# Reading a minibinder's interface with a Streptomyces transposase family protein

The target is a transposase family protein from Streptomyces, possibly a single domain of it. Its binding site combines a helical stretch rich in leucine and valine with a largely hydrophobic face of strands, bordered by charged and polar residues.

Target sequence: MGDLFALKDVLFPNDVRMVLDRLTEVDGVVVAEAHSAVPELTCPDCATVSRRVHSRYGRPLAEYPVGGRRVVVKLEVRRFFCNAPDCGRRTFVEQV

The starting design is a 63-residue minibinder with two helices: HVSKEEAKKRFEENKKRAEKLYEEILKKAGGEEKSFIRAMFTALIIIAEYYYLYIGYYLPLNN

Computed backbone of the complex, before any changes:
Amino acid sequence: MGDLFALKDVLFPNDVRMVLDRLTEVDGVVVAEAHSAVPELTCPDCATVSRRVHSRYGRPLAEYPVGGRRVVVKLEVRRFFCNAPDCGRRTFVEQV
Amino acid sequence: HVSKEEAKKRFEENKKRAEKLYEEILKKAGGEEKSFIRAMFTALIIIAEYYYLYIGYYLPLNN
């Protein structure tokens, strides 16, 4: 596992604010779970910065076979409130 | 904020370094261990590629 930790650190250096929560194998299934540690996001409609989290949910990113094993990748995504009084958007998700 | 082009450049550079290290780890691994390591590395690459797409949160996106 030390070798996998080294690979993670190369792919996600300190200036990347992504956290690997789980990387395990159970019964031939590799499960990888991650989330963003970015403290704030910008509303896509009005560009106002928000730090107010509305909710969190899991989003499957990928599931497919690799060399006789199944790989499942899940992300935790956050929905934020838009704080701007003149904006018609009430919430937005941290990804597109 | 990091531009889309800079984020892609950083990802490709980090991927090259990770692939080099990955190949060295595979050389040392046994048969079943190789399959495990391949699966684990694939999962890491998928997440890293998401970070490239996620960097779009730092750039204007078409809503």
């Amino acid at each position: 596992m030390g070798d996998l930790f080294a690979l993670k650190d190369v792919l996600f250096p300190n200036d990347v604010r992504m956290v690997l929560d789980r990387l395990t194998e159970v019964d031939g299934v590799v499960v990888a779970e991650a989330h963003s540690a970015v403290p704030e996001l910008t509303c896509p409609d009005c560009a106002t910065v928000s730090r107010r989290v509305h909710s969190r949910y899991g989003r499957p990113l990928a599931e497919y076979p690799v060399g006789g094993r199944r790989v499942v990748v899940k992300l935790e995504v956050r929905r934020f409130f838009c704080n701007a009084p003149d904006c018609g958007r009430r919430t937005f998700v941290e990804q597109v | 904020h990091v531009s889309k082009e800079e984020a892609k450049k950083r990802f490709e550079e980090n991927k090259k370094r990770a692939e080099k290290l990955y190949e060295e780890i595979l050389k040392k691994a046994g048969g079943e261990e190789k399959s495990f390591i391949r699966a684990m590395f694939t999962a890491l690459i998928i997440i890293a590629e998401y970070y490239y797409l996620y960097i779009g949160y730092y750039l204007p996106l078409n809503n």

Structures and outcomes here are all computed, with effects on binding judged from models of the complex rather than measurements. Each variant is built on, and compared with, the best design so far, called the baseline.

## Phenylalanine in place of Ala18

Q: What does an aromatic ring do here in the binder's first helix?

A: It is predicted to weaken binding, so alanine stays. Ala18 sits against target Val10 and Leu11, whereas phenylalanine meets Leu7 and Leu11. Binder Leu21 also loses target Ala6, suggesting that the ring disturbs closely fitted helices.

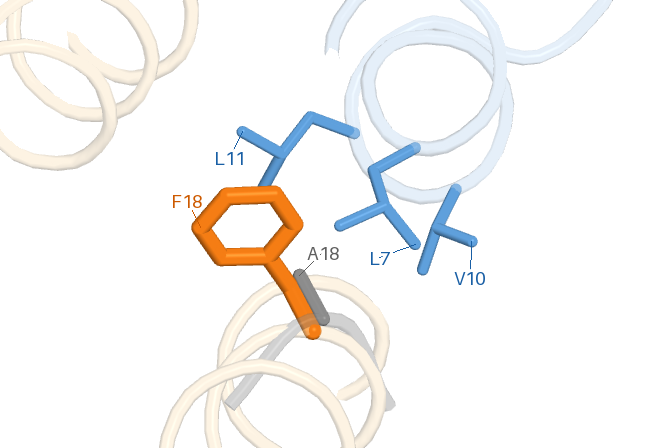
Phenylalanine in place of Ala18 beside target Leu7, Val10 and Leu11, with the old side chain gray, the new one orange and target residues blue. Each close-up shows one of several predicted models, with close polar atoms joined by dashes; the text goes by what most predictions agree on, which may be fewer bonds.

## Leucine in place of Tyr50

Q: How does an aliphatic side chain fare at this second-helix position?

A: The mutation is predicted to be neutral and is not kept. Tyrosine lies against target Leu61 and Leu75 and hydrogen-bonds to Gln95, while leucine touches Val96 instead. New contacts elsewhere, including binder Tyr54 with target Val38, may offset the loss.

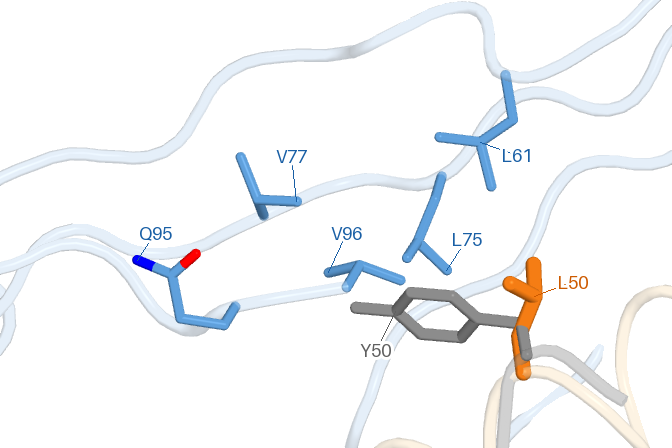
Leucine in place of Tyr50, with target Leu61, Leu75, Gln95 and Val96.

## Leucine in place of Phe36

Q: What follows from removing a ring early in the second helix?

A: This variant is a better predicted binder and becomes the baseline. Leucine keeps phenylalanine's contacts with target Glu25 and Arg69 and gives up Met1. A smaller group may fit this charged edge more easily, though the contacts alone don't explain the gain.

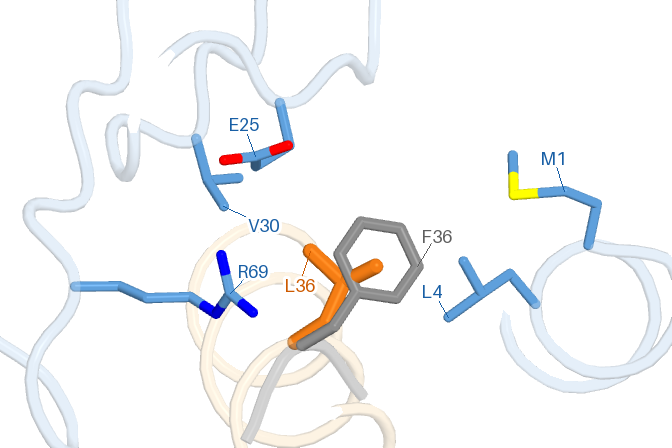
Leucine in place of Phe36, with target Met1, Glu25 and Arg69.

## Arginine in place of Ile47

Q: How does the second helix respond to a positive charge here?

A: Predicted binding weakens sharply, and isoleucine is retained. Ile47 nestles among target Phe12, Met18, Ala34 and Val73, but the arginine variant cannot be placed reliably on the target. Burying a long, charged side chain in that greasy pocket is probably too costly.

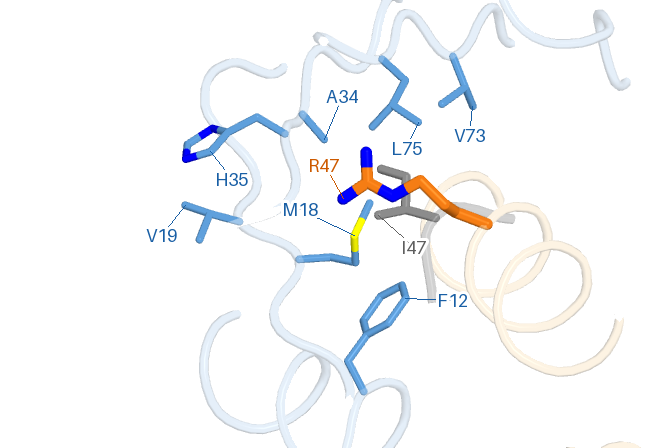
Arginine in place of Ile47, with target Phe12, Met18, Ala34 and Val73.

## Serine in place of Ala7, methionine in place of Leu26, glutamine in place of Asn63

Q: What happens when two first-helix mutations accompany one at the binder's C-terminus?

A: Together they are predicted to be beneficial, and all three enter the baseline. None of these positions touches the target consistently, before or after. Elsewhere, binder Tyr22 gains target Leu7 and binder Arg38 gains target Val66, although binder Glu33 approaches the like-charged target Asp3. The benefit may be indirect and cannot be assigned to any one mutation.

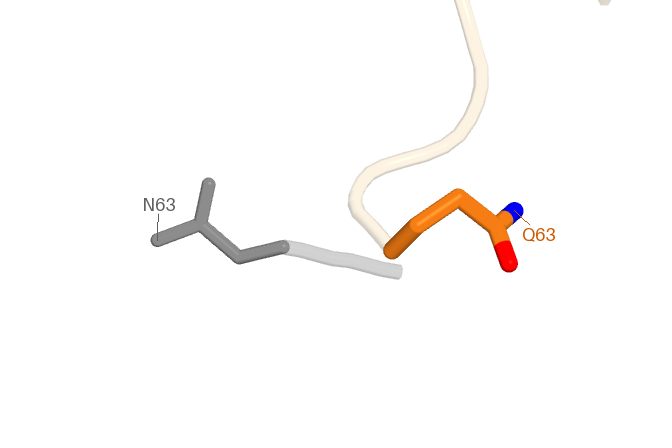
Glutamine in place of Asn63, with no target residue near enough to draw.

## Leucine in place of Tyr52

Q: Can leucine stand in for this tyrosine late in the second helix?

A: The swap is predicted to destabilize the complex, so tyrosine remains. In the baseline, Tyr52 hydrogen-bonds to the backbone of target Leu11 and rests against Val16. Leucine makes no lasting contact, presumably because it lacks both the hydroxyl and the reach.

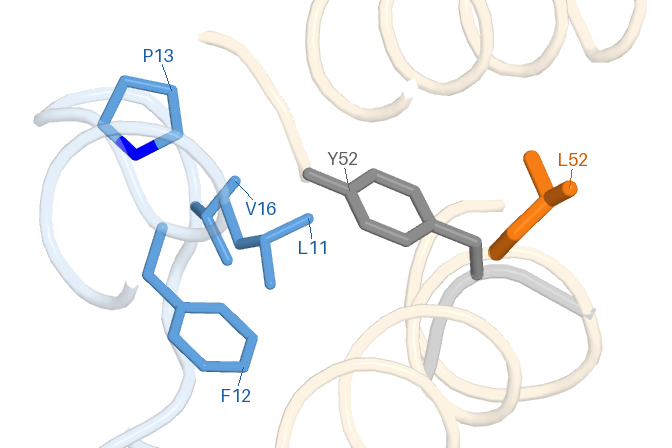
Leucine in place of Tyr52, with target Leu11, Phe12, Pro13 and Val16.

## Lysine in place of Arg17

Q: Does the type of positive side chain matter at this first-helix position?

A: Predicted binding is essentially unchanged, and the baseline stands. Both residues only graze target Val10, so a swap that preserves charge probably has little to disturb.

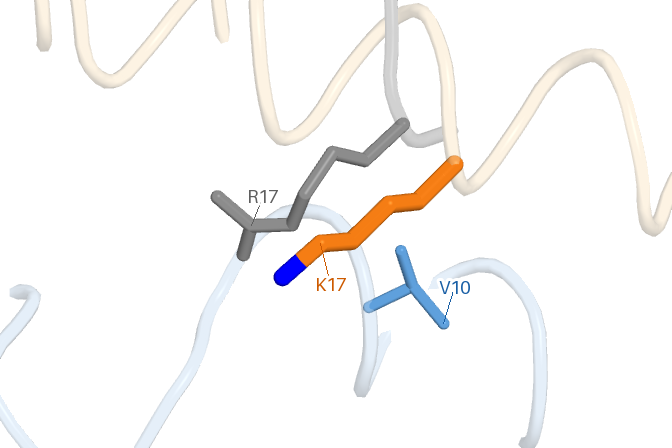
Lysine in place of Arg17, beside target Val10.

## Isoleucine in place of Ala48

Q: What does a larger, branched side chain do here in the second helix?

A: Its predicted effect is neutral, and alanine is kept. Isoleucine preserves alanine's contacts with target Leu11 and Phe12 and adds Val16. However, binder Tyr52 loses its hydrogen bond to the target backbone, which may cancel the extra packing.

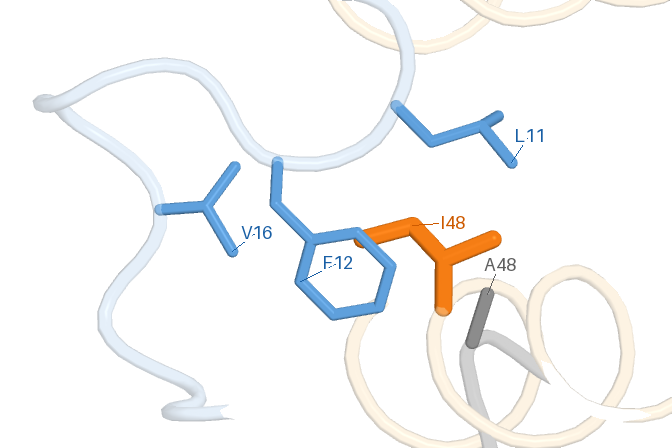
Isoleucine in place of Ala48, with target Leu11, Phe12 and Val16.

## Lysine in place of Pro60

Q: What if a flexible, charged residue replaces proline in the binder's tail?

A: The variant is about as good a predicted binder as the baseline and is set aside. Neither residue holds a contact with the target, which fits the lack of effect.

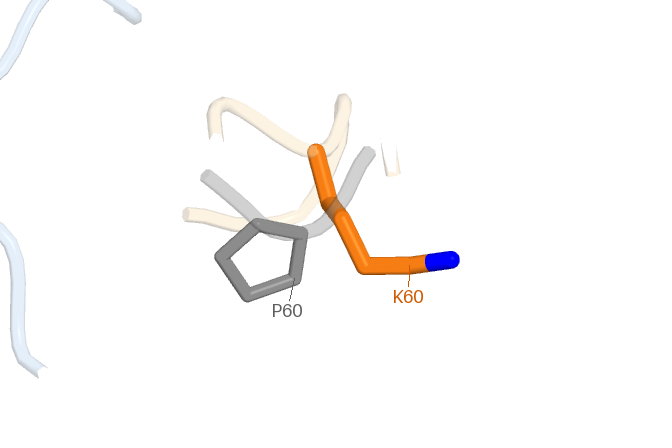
Lysine in place of Pro60, with the old binder overlaid on the new pose and no target residue close enough to show.

## Histidine in place of Tyr50

Q: How does a smaller, polar ring compare at this second-helix position?

A: It is predicted to be neutral, leaving the baseline as it is. Histidine retains target Leu61 and Leu75 but drops the hydrogen bond to Gln95. Since leucine is tolerated too, that bond appears dispensable.

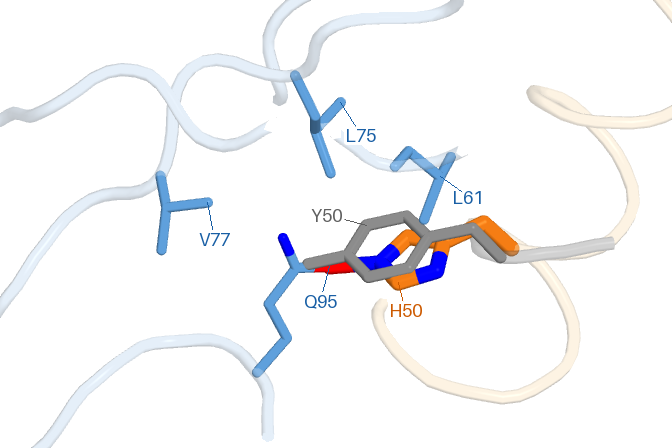
Histidine in place of Tyr50, with target Leu61, Leu75 and Gln95.

## Leucine in place of Arg17, asparagine in place of Tyr22, glycine in place of Ala39

Q: How do these mutations across both helices combine?

A: They are predicted to be strongly deleterious, and none is kept. In the baseline, Arg17 brushes target Val10, Tyr22 meets target Leu7, and Ala39 lies against target Arg69. The variant yields no trustworthy arrangement of the complex. Losing the aromatic ring or loosening the second helix with glycine could contribute, but the effects cannot be separated.

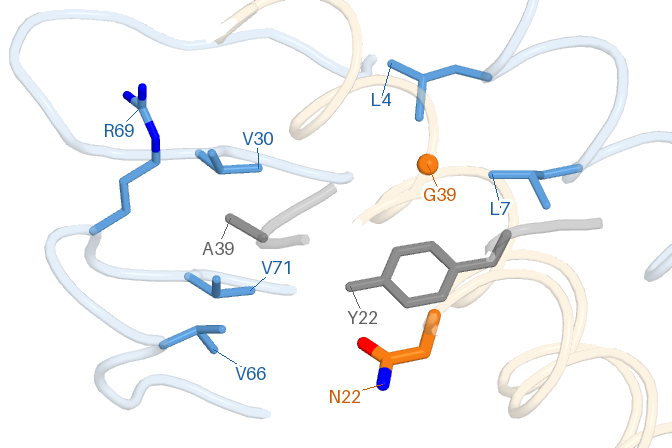
Glycine in place of Ala39 and asparagine in place of Tyr22, overlaid on the earlier design's pose, with target Leu4, Leu7, Val30 and Arg69.

## Histidine in place of Ala43

Q: What does a polar ring do midway along the second helix?

A: It makes a far poorer predicted binder, so alanine stays. Ala43 lightly touches target Leu23, Ala32, Val71 and Val73. Histidine meets Val30 instead, the binder shifts, and its Ser35 and Leu36 lose target Arg69. Alanine's light contacts seem to mark a tight hydrophobic space with no room for this ring.

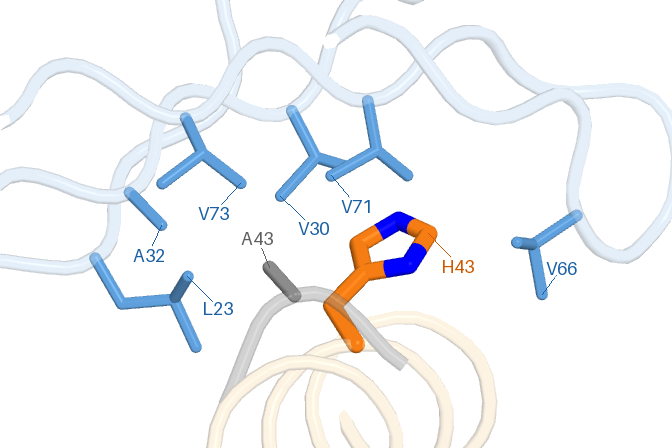
Histidine in place of Ala43, with target Leu23, Val30, Ala32, Val71 and Val73.

## Leucine in place of Ala18, glutamine in place of Ala39, leucine in place of Ile45

Q: What comes of enlarging an alanine in each helix while reshaping a second-helix isoleucine?

A: The combination is predicted to weaken binding greatly and is dropped. Binder Leu18 adds target Leu7 to alanine's contacts. Binder Gln39 reaches beyond target Arg69 to Val30, Val66 and Val71, and hydrogen-bonds to the backbone of Gly28 and Arg70.

Meanwhile, binder Leu45 only skims target Leu11, where isoleucine sits firmly, and binder Arg10 loses its salt bridge to target Asp15. Added bulk may compromise the wider fit, though no single mutation can be blamed.

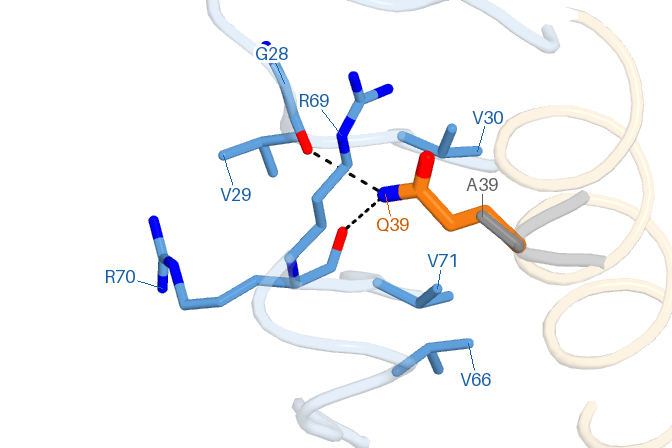
Glutamine in place of Ala39, with target Gly28, Val30, Val66, Arg69, Arg70 and Val71.

## Glycine in place of Leu21

Q: What happens without this first-helix side chain?

A: The complex is predicted to be less stable, and leucine is retained. Leu21 covers target Ala6 and Leu7, while glycine scarcely reaches Leu7. Binder Tyr22 also loses that target leucine. Reduced hydrophobic burial and a more flexible helix are both plausible causes.

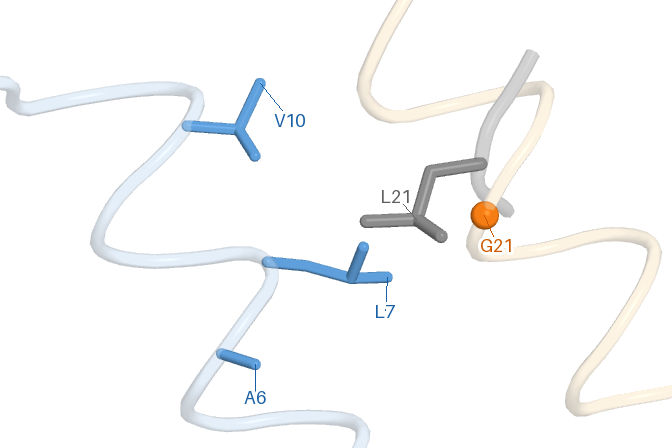
Glycine in place of Leu21, with target Ala6, Leu7 and Val10.

## Tryptophan in place of Leu44

Q: How does the largest side chain fare in the middle of the second helix?

A: Tryptophan is predicted to be highly deleterious and is not adopted. It keeps leucine's contacts with target Lys8, Leu20 and Leu23 and adds Phe12. But binder Met40 loses target Thr24 and Glu25, and binder Arg10 loses its salt bridge with target Asp15. The bulky ring may wedge neighboring surfaces apart.

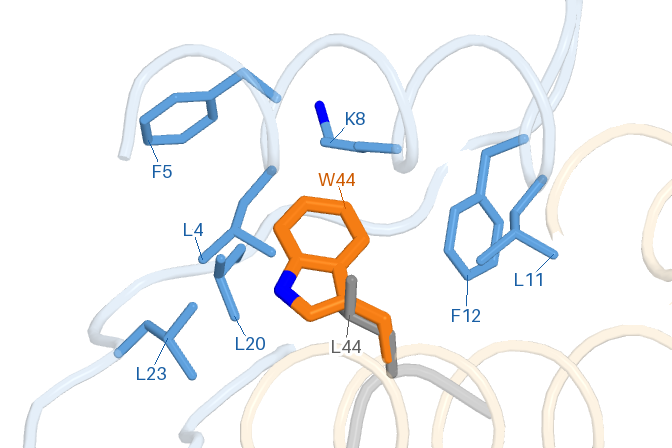
Tryptophan in place of Leu44, with target Lys8, Phe12, Leu20 and Leu23.

## Serine in place of Leu59

Q: What does a small, polar residue do in the binder's tail?

A: Serine is predicted to strengthen binding and joins the baseline. Neither side chain maintains contact with the target, so the interface offers no direct explanation. Serine may simply suit a loop in water better.

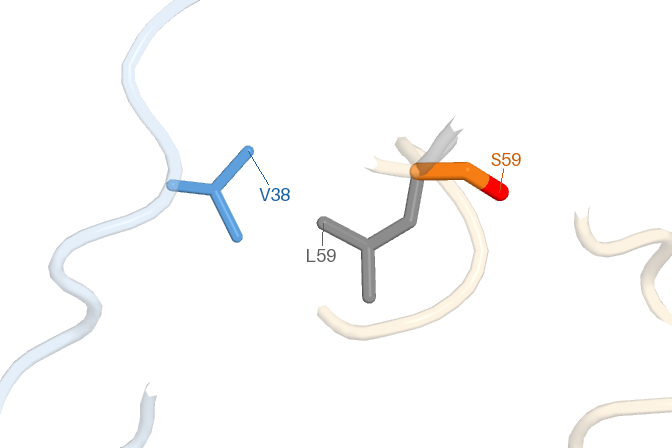
Serine in place of Leu59, with target Val38.

## The resulting design

The best design is this last variant, a far better predicted binder than the start. It carries Ser7, Met26, Leu36, Ser59 and Gln63, of which only Leu36 steadily touches the target.

Final sequence: HVSKEESKKRFEENKKRAEKLYEEIMKKAGGEEKSLIRAMFTALIIIAEYYYLYIGYYSPLNQ

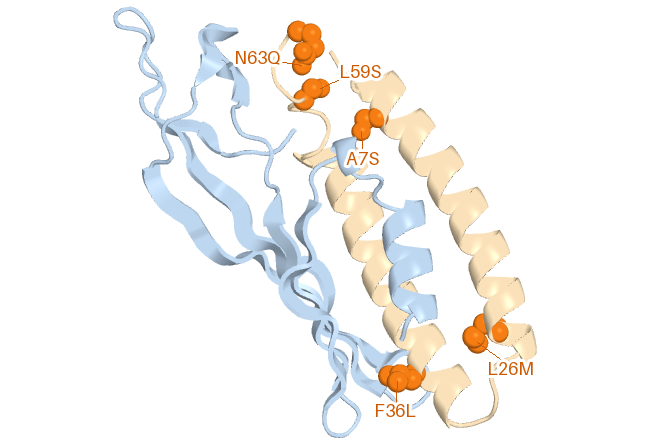
The final complex, with the target pale blue, the binder pale orange and side chains that differ from the start as orange spheres.

## What this target wants from a binder

The predictions favor a closely fitted hydrophobic second helix. Binder Leu44 lies against target Leu20 and Leu23, binder Ile47 sits among target Phe12, Ala34 and Val73, and binder Ala43 stays small. The binder's Met40, Ile46 and Tyr51 extend this modelled surface, though no variant tests them.

Along the target's helical stretch, the models prefer a small residue at binder position 18, leucine at 21 and a tyrosine at 52 that can hydrogen-bond to the target backbone. Beside target Glu25 and Arg69, they favor leucine over phenylalanine at binder position 36, and in the tail they favor serine over leucine at 59. Binder positions 17, 48, 50 and 60 tolerate the single mutations tried.

The predictions argue against charge at binder position 47, rings at 18, 43 or 44, and stripping the side chain from 21. Ala39 is prudently left alone, although it changes only alongside other mutations. Overall, they favor side chains sized to the available space, since a larger one can gain contacts locally while costing others across the interface.